Designing a nanobody against TonB from Taibaiella

How does a binder grip a surface where oily side chains sit right beside charged ones? This site on the energy transducer TonB combines a helix bearing lysine, arginine and leucine with neighboring loops and a short strand. Covering its nonpolar parts can pay off, but any charge buried along the way needs a partner to replace the water it loses.

The target sequence is: MKYLILILLFGVISPGLHAQQAIVANPVASVSEKERPQYPGGDAALKRYLCLNLRYPNKAIDQKIQGEVVVSFLIDEQGHISDIAATKGIGYGCDEEAIRVVKAMPKWQAGRLNGKPVKMTYNLPVVFELQEDGPEK

The starting binder, a 118-residue nanobody, is: QVKLEESGGGLVQAGGSLRLSCAASGSTSRIYFMGWFRQAPGKEREFVADINWSDGETYYADSVKGRFTIYRDNYKNTVYLQMNSLKPEDTAVYYCNALRRFSPVEYWGQGTQVTVSS

Folding the sequences together gives this model.
């Protein structure tokens, strides 16, 4: 959506609009274009990576712990990951496991601002959920 | 274990359509993804499309986006791949794939041949 024409008296404009249309002749619309970082192969590949590589800690199984760990990490202009931390955890080894899986990721595609690579923080929710028959080891 | 059975492949003219089906049986609880990969002769197997079983979200390879649609049957453990505007480059064996959460095992079907003649 690039026709958010800057006669935006209100500052923030609704995200994602299909809404609508442009101005005034939009002389040269100056739109900041920000692209978020991507795992190689995109969101589908990221979700498959987590599905295959995430292990349920035995402590968490034993205590029937479920929930979401949020891992924050920095992705630099070359796609390298650093500053990995669980910013929201559930304990019982789950936080450490979520961090381990992020540390083992390949290089990402860097985020971009106006077409140029920039450092960006990514916040990844990692969900631990038990089934009746339990996870396989 | 999960067993996957594909059907619906065949020979079709360029520009035509086919619908592939994949039925899952066995230990199908907690299937997280079901989807399709393909392998053309002399090439590596490549991702085609995937559907997340829990939220219904779909994902497509760029080469098929806009032409192929993956969807699930609400009453069966079955996914479909509707393939429209087929090109000779789509000729391949198409494999169904399934993943369960917290399991390192990928489940694969035997494959179904799709041949698109020019």
């Amino acid at each position: 959506m690039k026709y958010l024409i800057l006669i935006l008296l209100f500052g923030v404009i609704s995200p994602g609009l299909h809404a609508q249309q442009a101005i005034v002749a939009n002389p040269v619309a100056s739109v900041s274009e920000k692209e978020r970082p991507q795992y190689p192969g995109g969101d589908a590949a990221l979700k498959r990576y987590l599905c295959l590589n995430l292990r349920y800690p035995n402590k968490a199984i034993d205590q029937k712990i479920q929930g979401e760990v949020v891992v924050s990490f920095l992705i630099d202009e070359q796609g390298h990951i650093s500053d990995i931390a669980a910013t929201k955890g559930i304990g019982y080894g789950c936080d450490e496991e979520a961090i381990r899986v992020v540390k083992a990721m390949p290089k990402w595609q860097a985020g971009r601002l106006n077409g140029k690579p920039v450092k960006m923080t990514y916040n990844l929710p990692v969900v631990f959920e038990l089934q009746e028959d339990g996870p396989e080891k | 274990q999960v067993k996957l059975e594909e059907s619906g492949g065949g020979l079709v003219q360029a520009g035509g359509s086919l619908r592939l089906s994949c039925a899952a049986s066995g230990s199908t609880s907690r299937i997280y993804f079901m989807g399709w990969f393909r392998q053309a002769p002399g090439k590596e197997r490549e991702f085609v499309a995937d559907i997340n079983w829990s939220d219904g979200e779909t994902y497509y390879a760029d080469s098929v986006k806009g032409r192929f649609t993956i969807y699930r049957d609400n009453y069966k453990n079955t996914v479909y791949l509707q393939m429209n505007s087929l090109k000779p480059e789509d000729t391949a064996v198409y494999y169904c794939n399934a993943l369960r959460r917290f399991s390192p095992v990928e489940y694969w079907g035997q494959g179904t041949q799709v041949t698109v003649s020019s």

Residues are numbered sequentially along each chain, without an antibody numbering scheme. All structures and outcomes here are computational predictions, and none has been measured in an experiment.

In the starting complex, the binder's CDR1, CDR2 and framework meet the target's helix, while CDR3 reaches from the helix across to a loop and the strand. Each round alters the current lead, the best design so far, and is judged against it.

1. R100L and S103V, both in CDR3, are together expected to hurt binding badly. The binder's Arg100 forms a salt bridge with the target's Glu136, and Ser103 donates a hydrogen bond to the same residue. Leucine and valine can do neither, which may explain why the variant has no reliable placement on the target, though their separate effects are unknown.

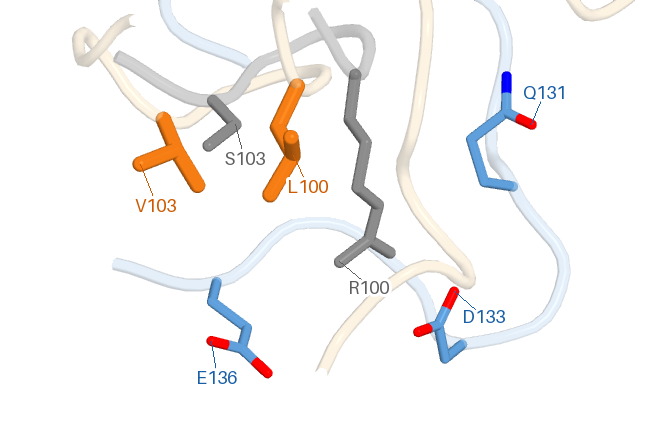
R100L and S103V near the target's Gln131, Asp133 and Glu136, with old side chains in gray, new ones in orange and target residues in blue. Each close-up shows one of several predicted models, with close polar atoms joined by dashes; the discussion ignores those that don't recur across predictions.

2. E106D, in CDR3, is predicted to destabilize the complex severely. The binder's Glu106 pairs with the target's Arg48 and rests against Leu52. Aspartate keeps the charge but is one methylene shorter, and the binding mode becomes uncertain. Reach seems to matter here as well as charge.

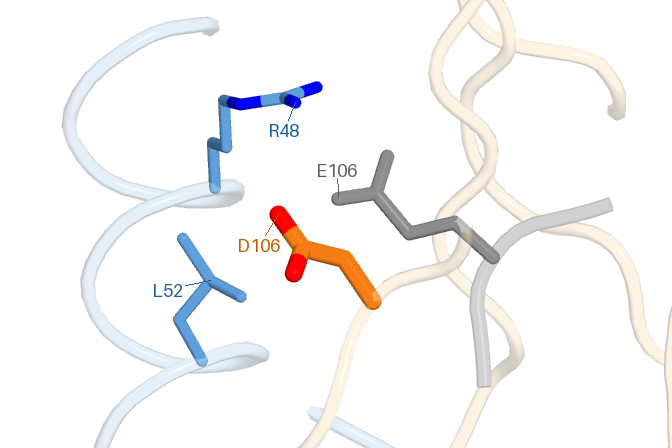
E106D with the target's Arg48 and Leu52.

3. N97S, at the base of CDR3, underperforms in silico by a wide margin. The binder's Asn97 hydrogen-bonds to the target's Arg48. Serine is also polar, but its hydroxyl probably falls short of where the amide sits, and no convincing complex emerges.

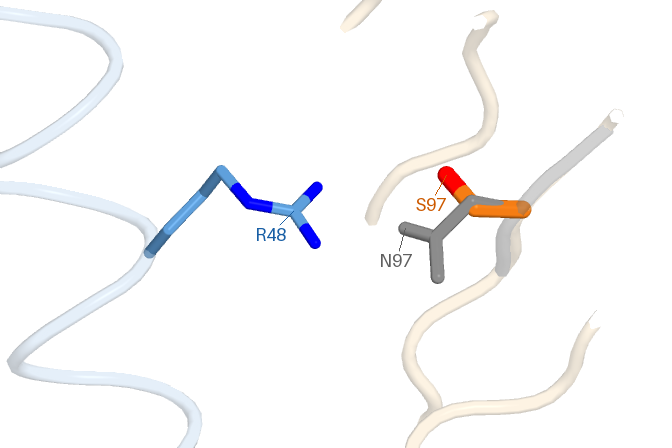
N97S, overlaid on the earlier design's pose, with the target's Arg48.

4. N97W with R101M is expected to reduce affinity sharply. Tryptophan removes the amide that meets the target's Arg48. Methionine takes away the salt bridge from the binder's Arg101 to the target's Glu129 and its hydrogen bond to the Val127 backbone. Either loss could account for the poorly defined complex.

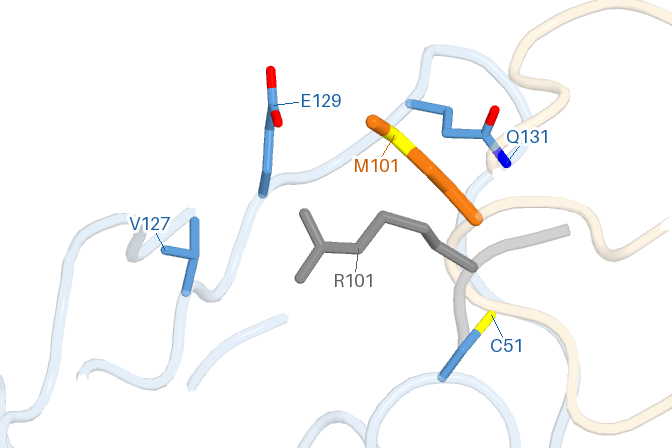
R101M, overlaid on the earlier design's pose, with the target's Cys51, Val127, Glu129 and Gln131.

5. Y32M in CDR1 and V105A in CDR3 are jointly predicted to be deleterious. The binder's Tyr32 lies against the target's Cys51, whereas Val105 has no consistent contact. The variant cannot be placed with confidence. Losing the ring may be responsible, but so may a change in how CDR3 is supported.

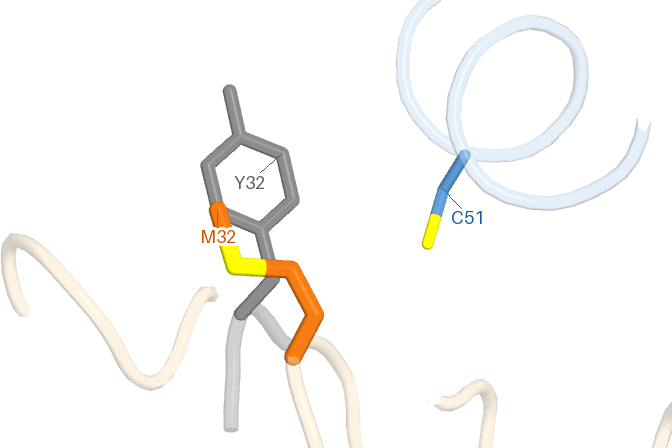
Y32M with the target's Cys51.

6. Y59L, in CDR2, is predicted to stabilize the complex. The binder's Tyr59 touches the target's Ala44 and Lys47, hydrogen-bonding to the latter, while leucine sits against Asp43 and Ala44. The binder's Asp50 also switches its salt bridge from Arg48 to Lys47, and its Phe102 gains a backbone-to-backbone hydrogen bond with the target's Cys51. The smaller side chain may let the nanobody settle more snugly on the helix. This variant becomes the current lead.

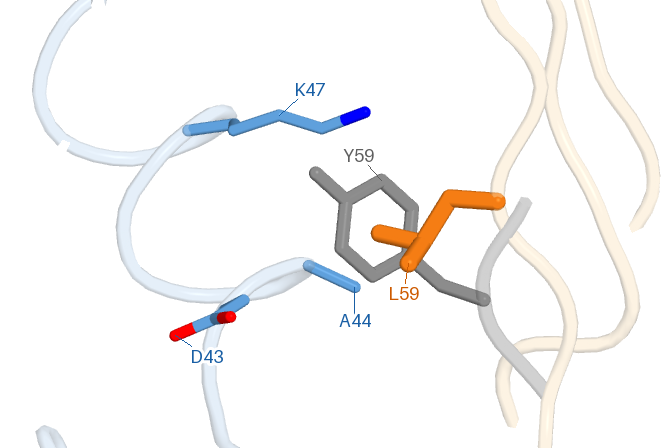
Y59L with the target's Asp43, Ala44 and Lys47.

7. F33L, in CDR1, outperforms the current lead in silico and is carried forward. Both phenylalanine and leucine contact the target's Lys47 and Cys51, so the contacts alone do not explain the gain. Perhaps the compact, branched side chain fits better between the cysteine and the hydrocarbon stem of the lysine.

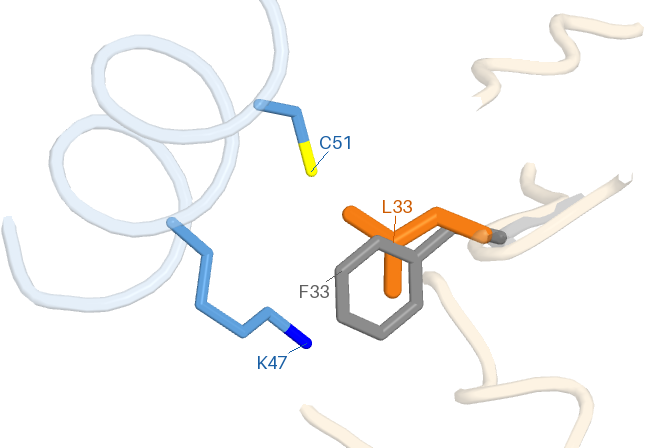
F33L with the target's Lys47 and Cys51.

8. L33E plus S103R is expected to hurt considerably. Glutamate might seem a natural partner for the target's Lys47, but it replaces a nonpolar contact with that residue and Cys51. Arginine adds bulk and charge where the binder's Ser103 now only grazes the target's Cys51, Leu52 and Leu54. No dependable pose results, and either new charge could be poorly accommodated.

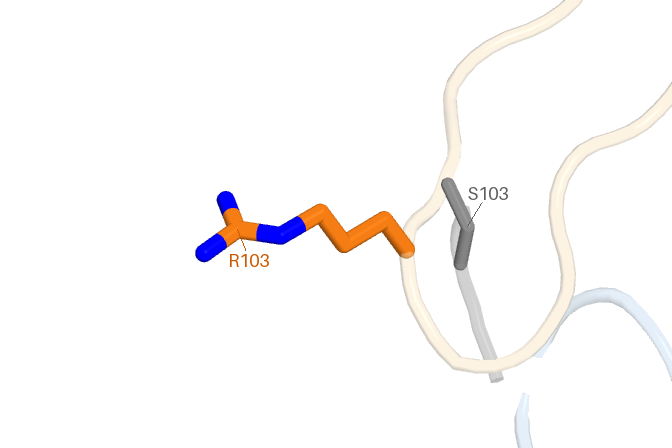
S103R, with no target residue close enough to be drawn.

9. With P104G, in CDR3, the design underperforms in silico. Proline and glycine both just brush the target's Leu52, and the binder's Arg101 even gains a contact with the target's Cys51. The cost may lie in the backbone, since proline restrains a loop and glycine loosens it.

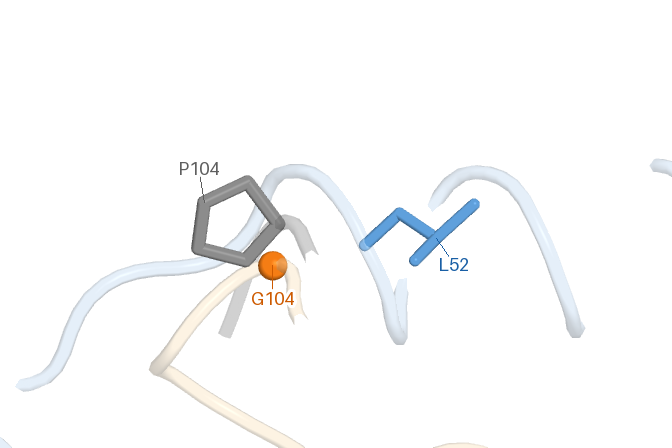
P104G with the target's Leu52.

10. F102I, in CDR3, is predicted to be strongly deleterious. The binder's Phe102 nestles among the target's Leu54, Arg55, Tyr56 and Phe128 while its backbone bonds to Cys51. Isoleucine is hydrophobic too, yet leaves the docking uncertain. It probably cannot cover this patch as a flat ring does.

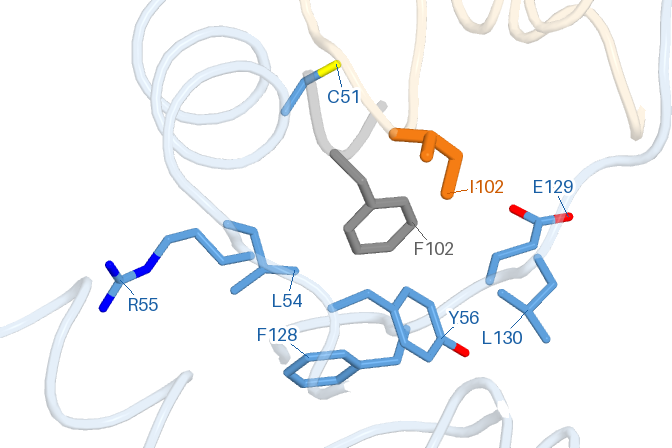
F102I with target residues including Cys51, Leu54, Arg55, Tyr56 and Phe128.

11. F102V is expected to reduce affinity greatly. Valine offers still less surface to the target's Leu54, Arg55, Tyr56 and Phe128, and again no trustworthy pose is found. Both replacements lack the ring and branch close to the backbone, so the position may need size, aromaticity or a backbone shape that they disfavor.

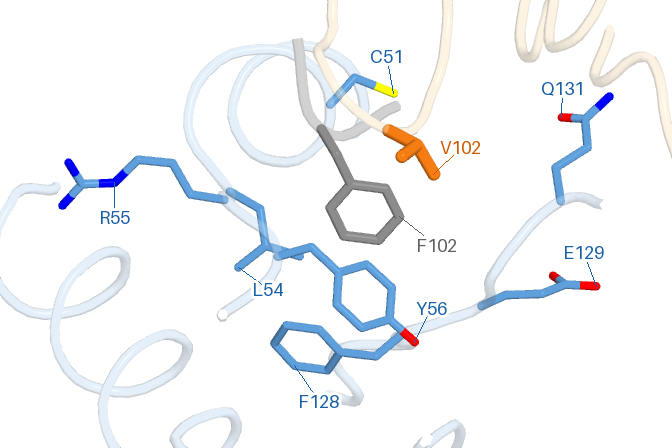
F102V, overlaid on the earlier design's pose, with target residues including Leu54, Arg55, Tyr56 and Phe128.

12. L99E, in CDR3, is predicted to destabilize the complex heavily. The binder's Leu99 lies against the target's Arg48 and Leu52, and with glutamate the model cannot settle on an arrangement. Arg48 already has an acidic partner in the binder's Glu106, so another may offer too little to repay burying a charge beside a leucine.

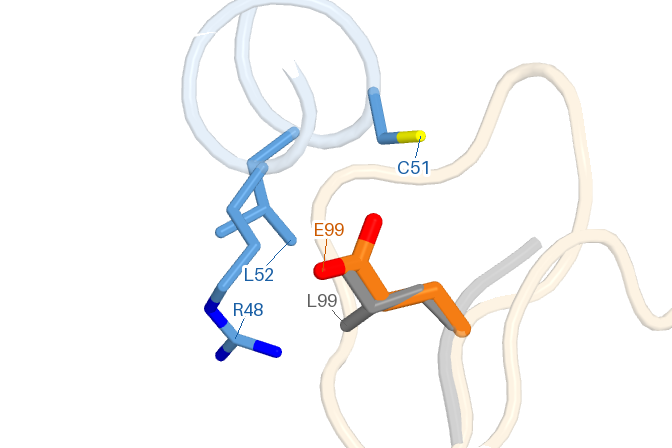
L99E, overlaid on the earlier design's pose, with the target's Arg48, Cys51 and Leu52.

13. M34I and G35A, at the end of CDR1, are together expected to enhance affinity. Neither original residue makes a steady contact with the target. Isoleucine makes none either, and alanine reaches the target's Arg48 only lightly. The pair may firm up the nanobody beneath its binding surface, though neither change can be credited alone. Both join the current lead.

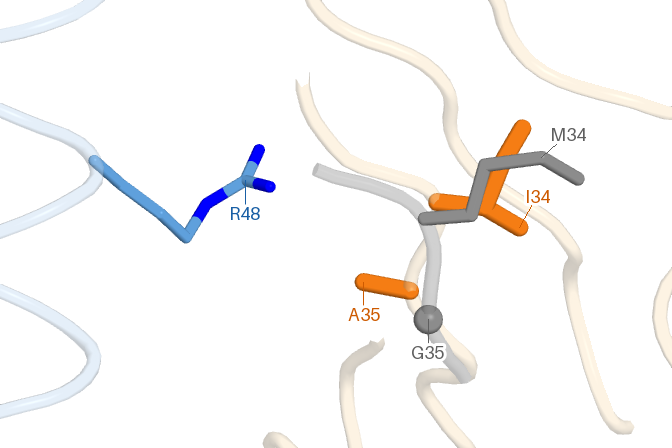
M34I and G35A with the target's Arg48.

14. R30T in CDR1 with S103A in CDR3 falls far behind the current lead in silico. The binder's Arg30 skims the target's Gln131 and Asp133, and Ser103 is only loosely in touch with Cys51, Leu52 and Leu54. Such faint contacts do not readily explain why the variant loses a well-defined pose.

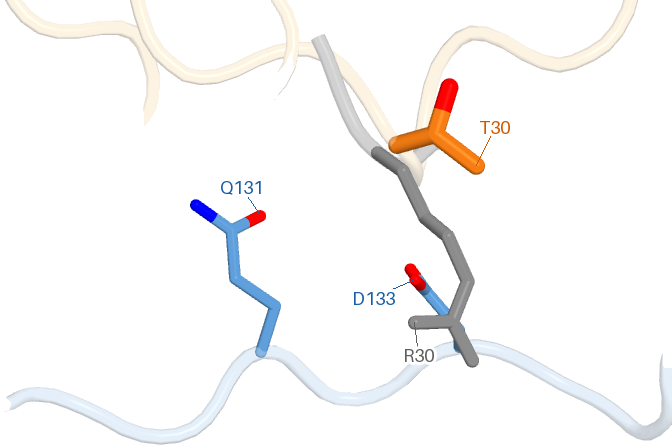
R30T with the target's Gln131 and Asp133.

15. Combining N97W and P104I in CDR3 is expected to hurt a great deal. The first removes the hydrogen bond to the target's Arg48, and the second replaces the proline at the edge of the target's Leu52. The resulting complex is too uncertain to read. Both positions have fared poorly when changed alone, so both may contribute.

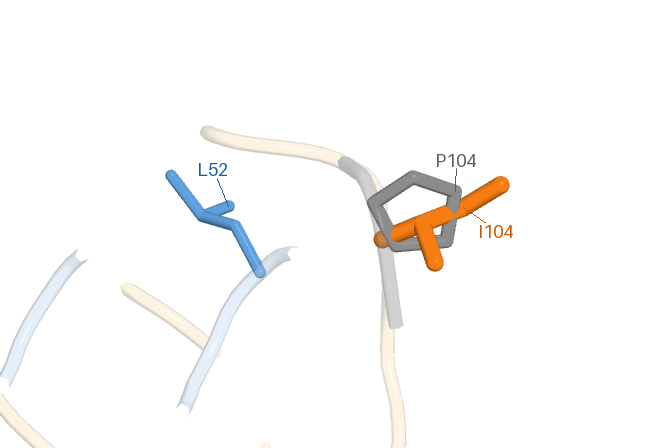
P104I, overlaid on the earlier design's pose, with the target's Leu52.

16. Y32E, in CDR1, is predicted to be highly deleterious. Glutamate still contacts the target's Cys51, as tyrosine does, but the backbone hydrogen bond between Cys51 and the binder's Phe102 disappears. The ring may help hold CDR3 in position, an idea that also fits the methionine variant in round 5.

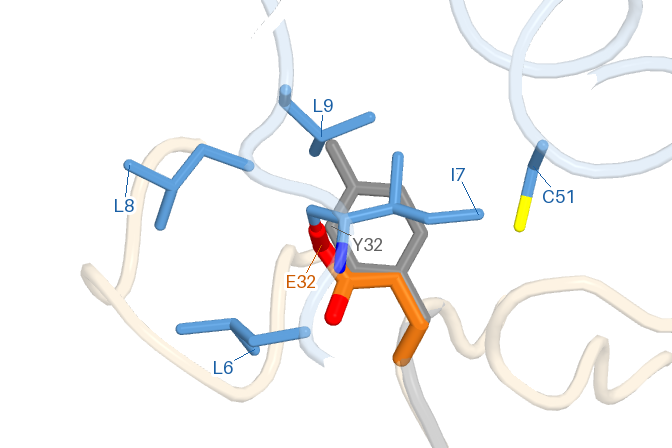
Y32E, with the old binder overlaid on the new pose, alongside the target's Cys51 and Leu6 through Leu9.

The best design overall comes from round 13 and carries F33L, M34I, G35A and Y59L. It far outperforms the starting nanobody in silico, although its predicted interface is only moderately confident.

Its sequence is: QVKLEESGGGLVQAGGSLRLSCAASGSTSRIYLIAWFRQAPGKEREFVADINWSDGETLYADSVKGRFTIYRDNYKNTVYLQMNSLKPEDTAVYYCNALRRFSPVEYWGQGTQVTVSS

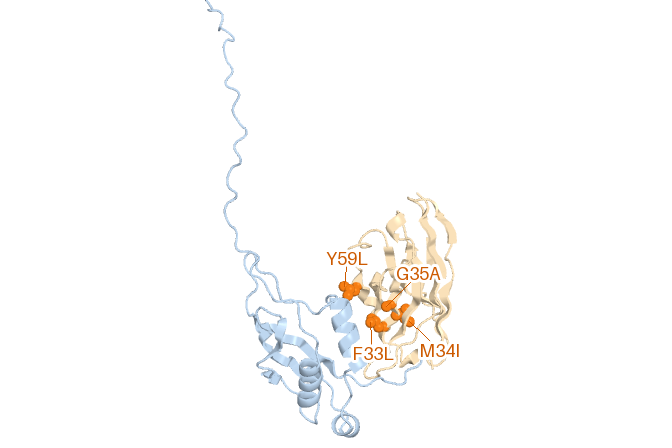
The whole final complex, with the target in pale blue, the binder in pale orange and side chains that differ from the start as orange spheres.

What does this target want from a binder? The predictions favor an aromatic ring at binder position 102, spread over the target's Leu54, Arg55, Tyr56 and Phe128, with its backbone bonded to Cys51. Around the target's Arg48 they favor the binder's Asn97 as a hydrogen-bond partner, Glu106 as an acid with enough reach, and Leu99 as nonpolar cover that extends to Leu52.

Along the helix, leucine is preferred to the original aromatics at binder positions 33 and 59, while Tyr32 is best left against the target's Cys51. The binder's Pro104 and its Ile34 and Ala35 pair are also favored, possibly for structural support. The modelled interface further relies on the binder's Asp50 pairing with Lys47, Arg101 bridging Glu129 and the Val127 backbone, and framework Phe37 and Phe47 lying against the helix, though none of these is changed on its own.

The predictions argue against shortening the polar side chains that meet the target's Arg48, putting glutamate at binder positions 32 or 99, trading Phe102 for a small branched residue, or loosening CDR3 with glycine at 104. Every variant that replaces the binder's Ser103 also fares badly, but always alongside another change, so its own role remains open.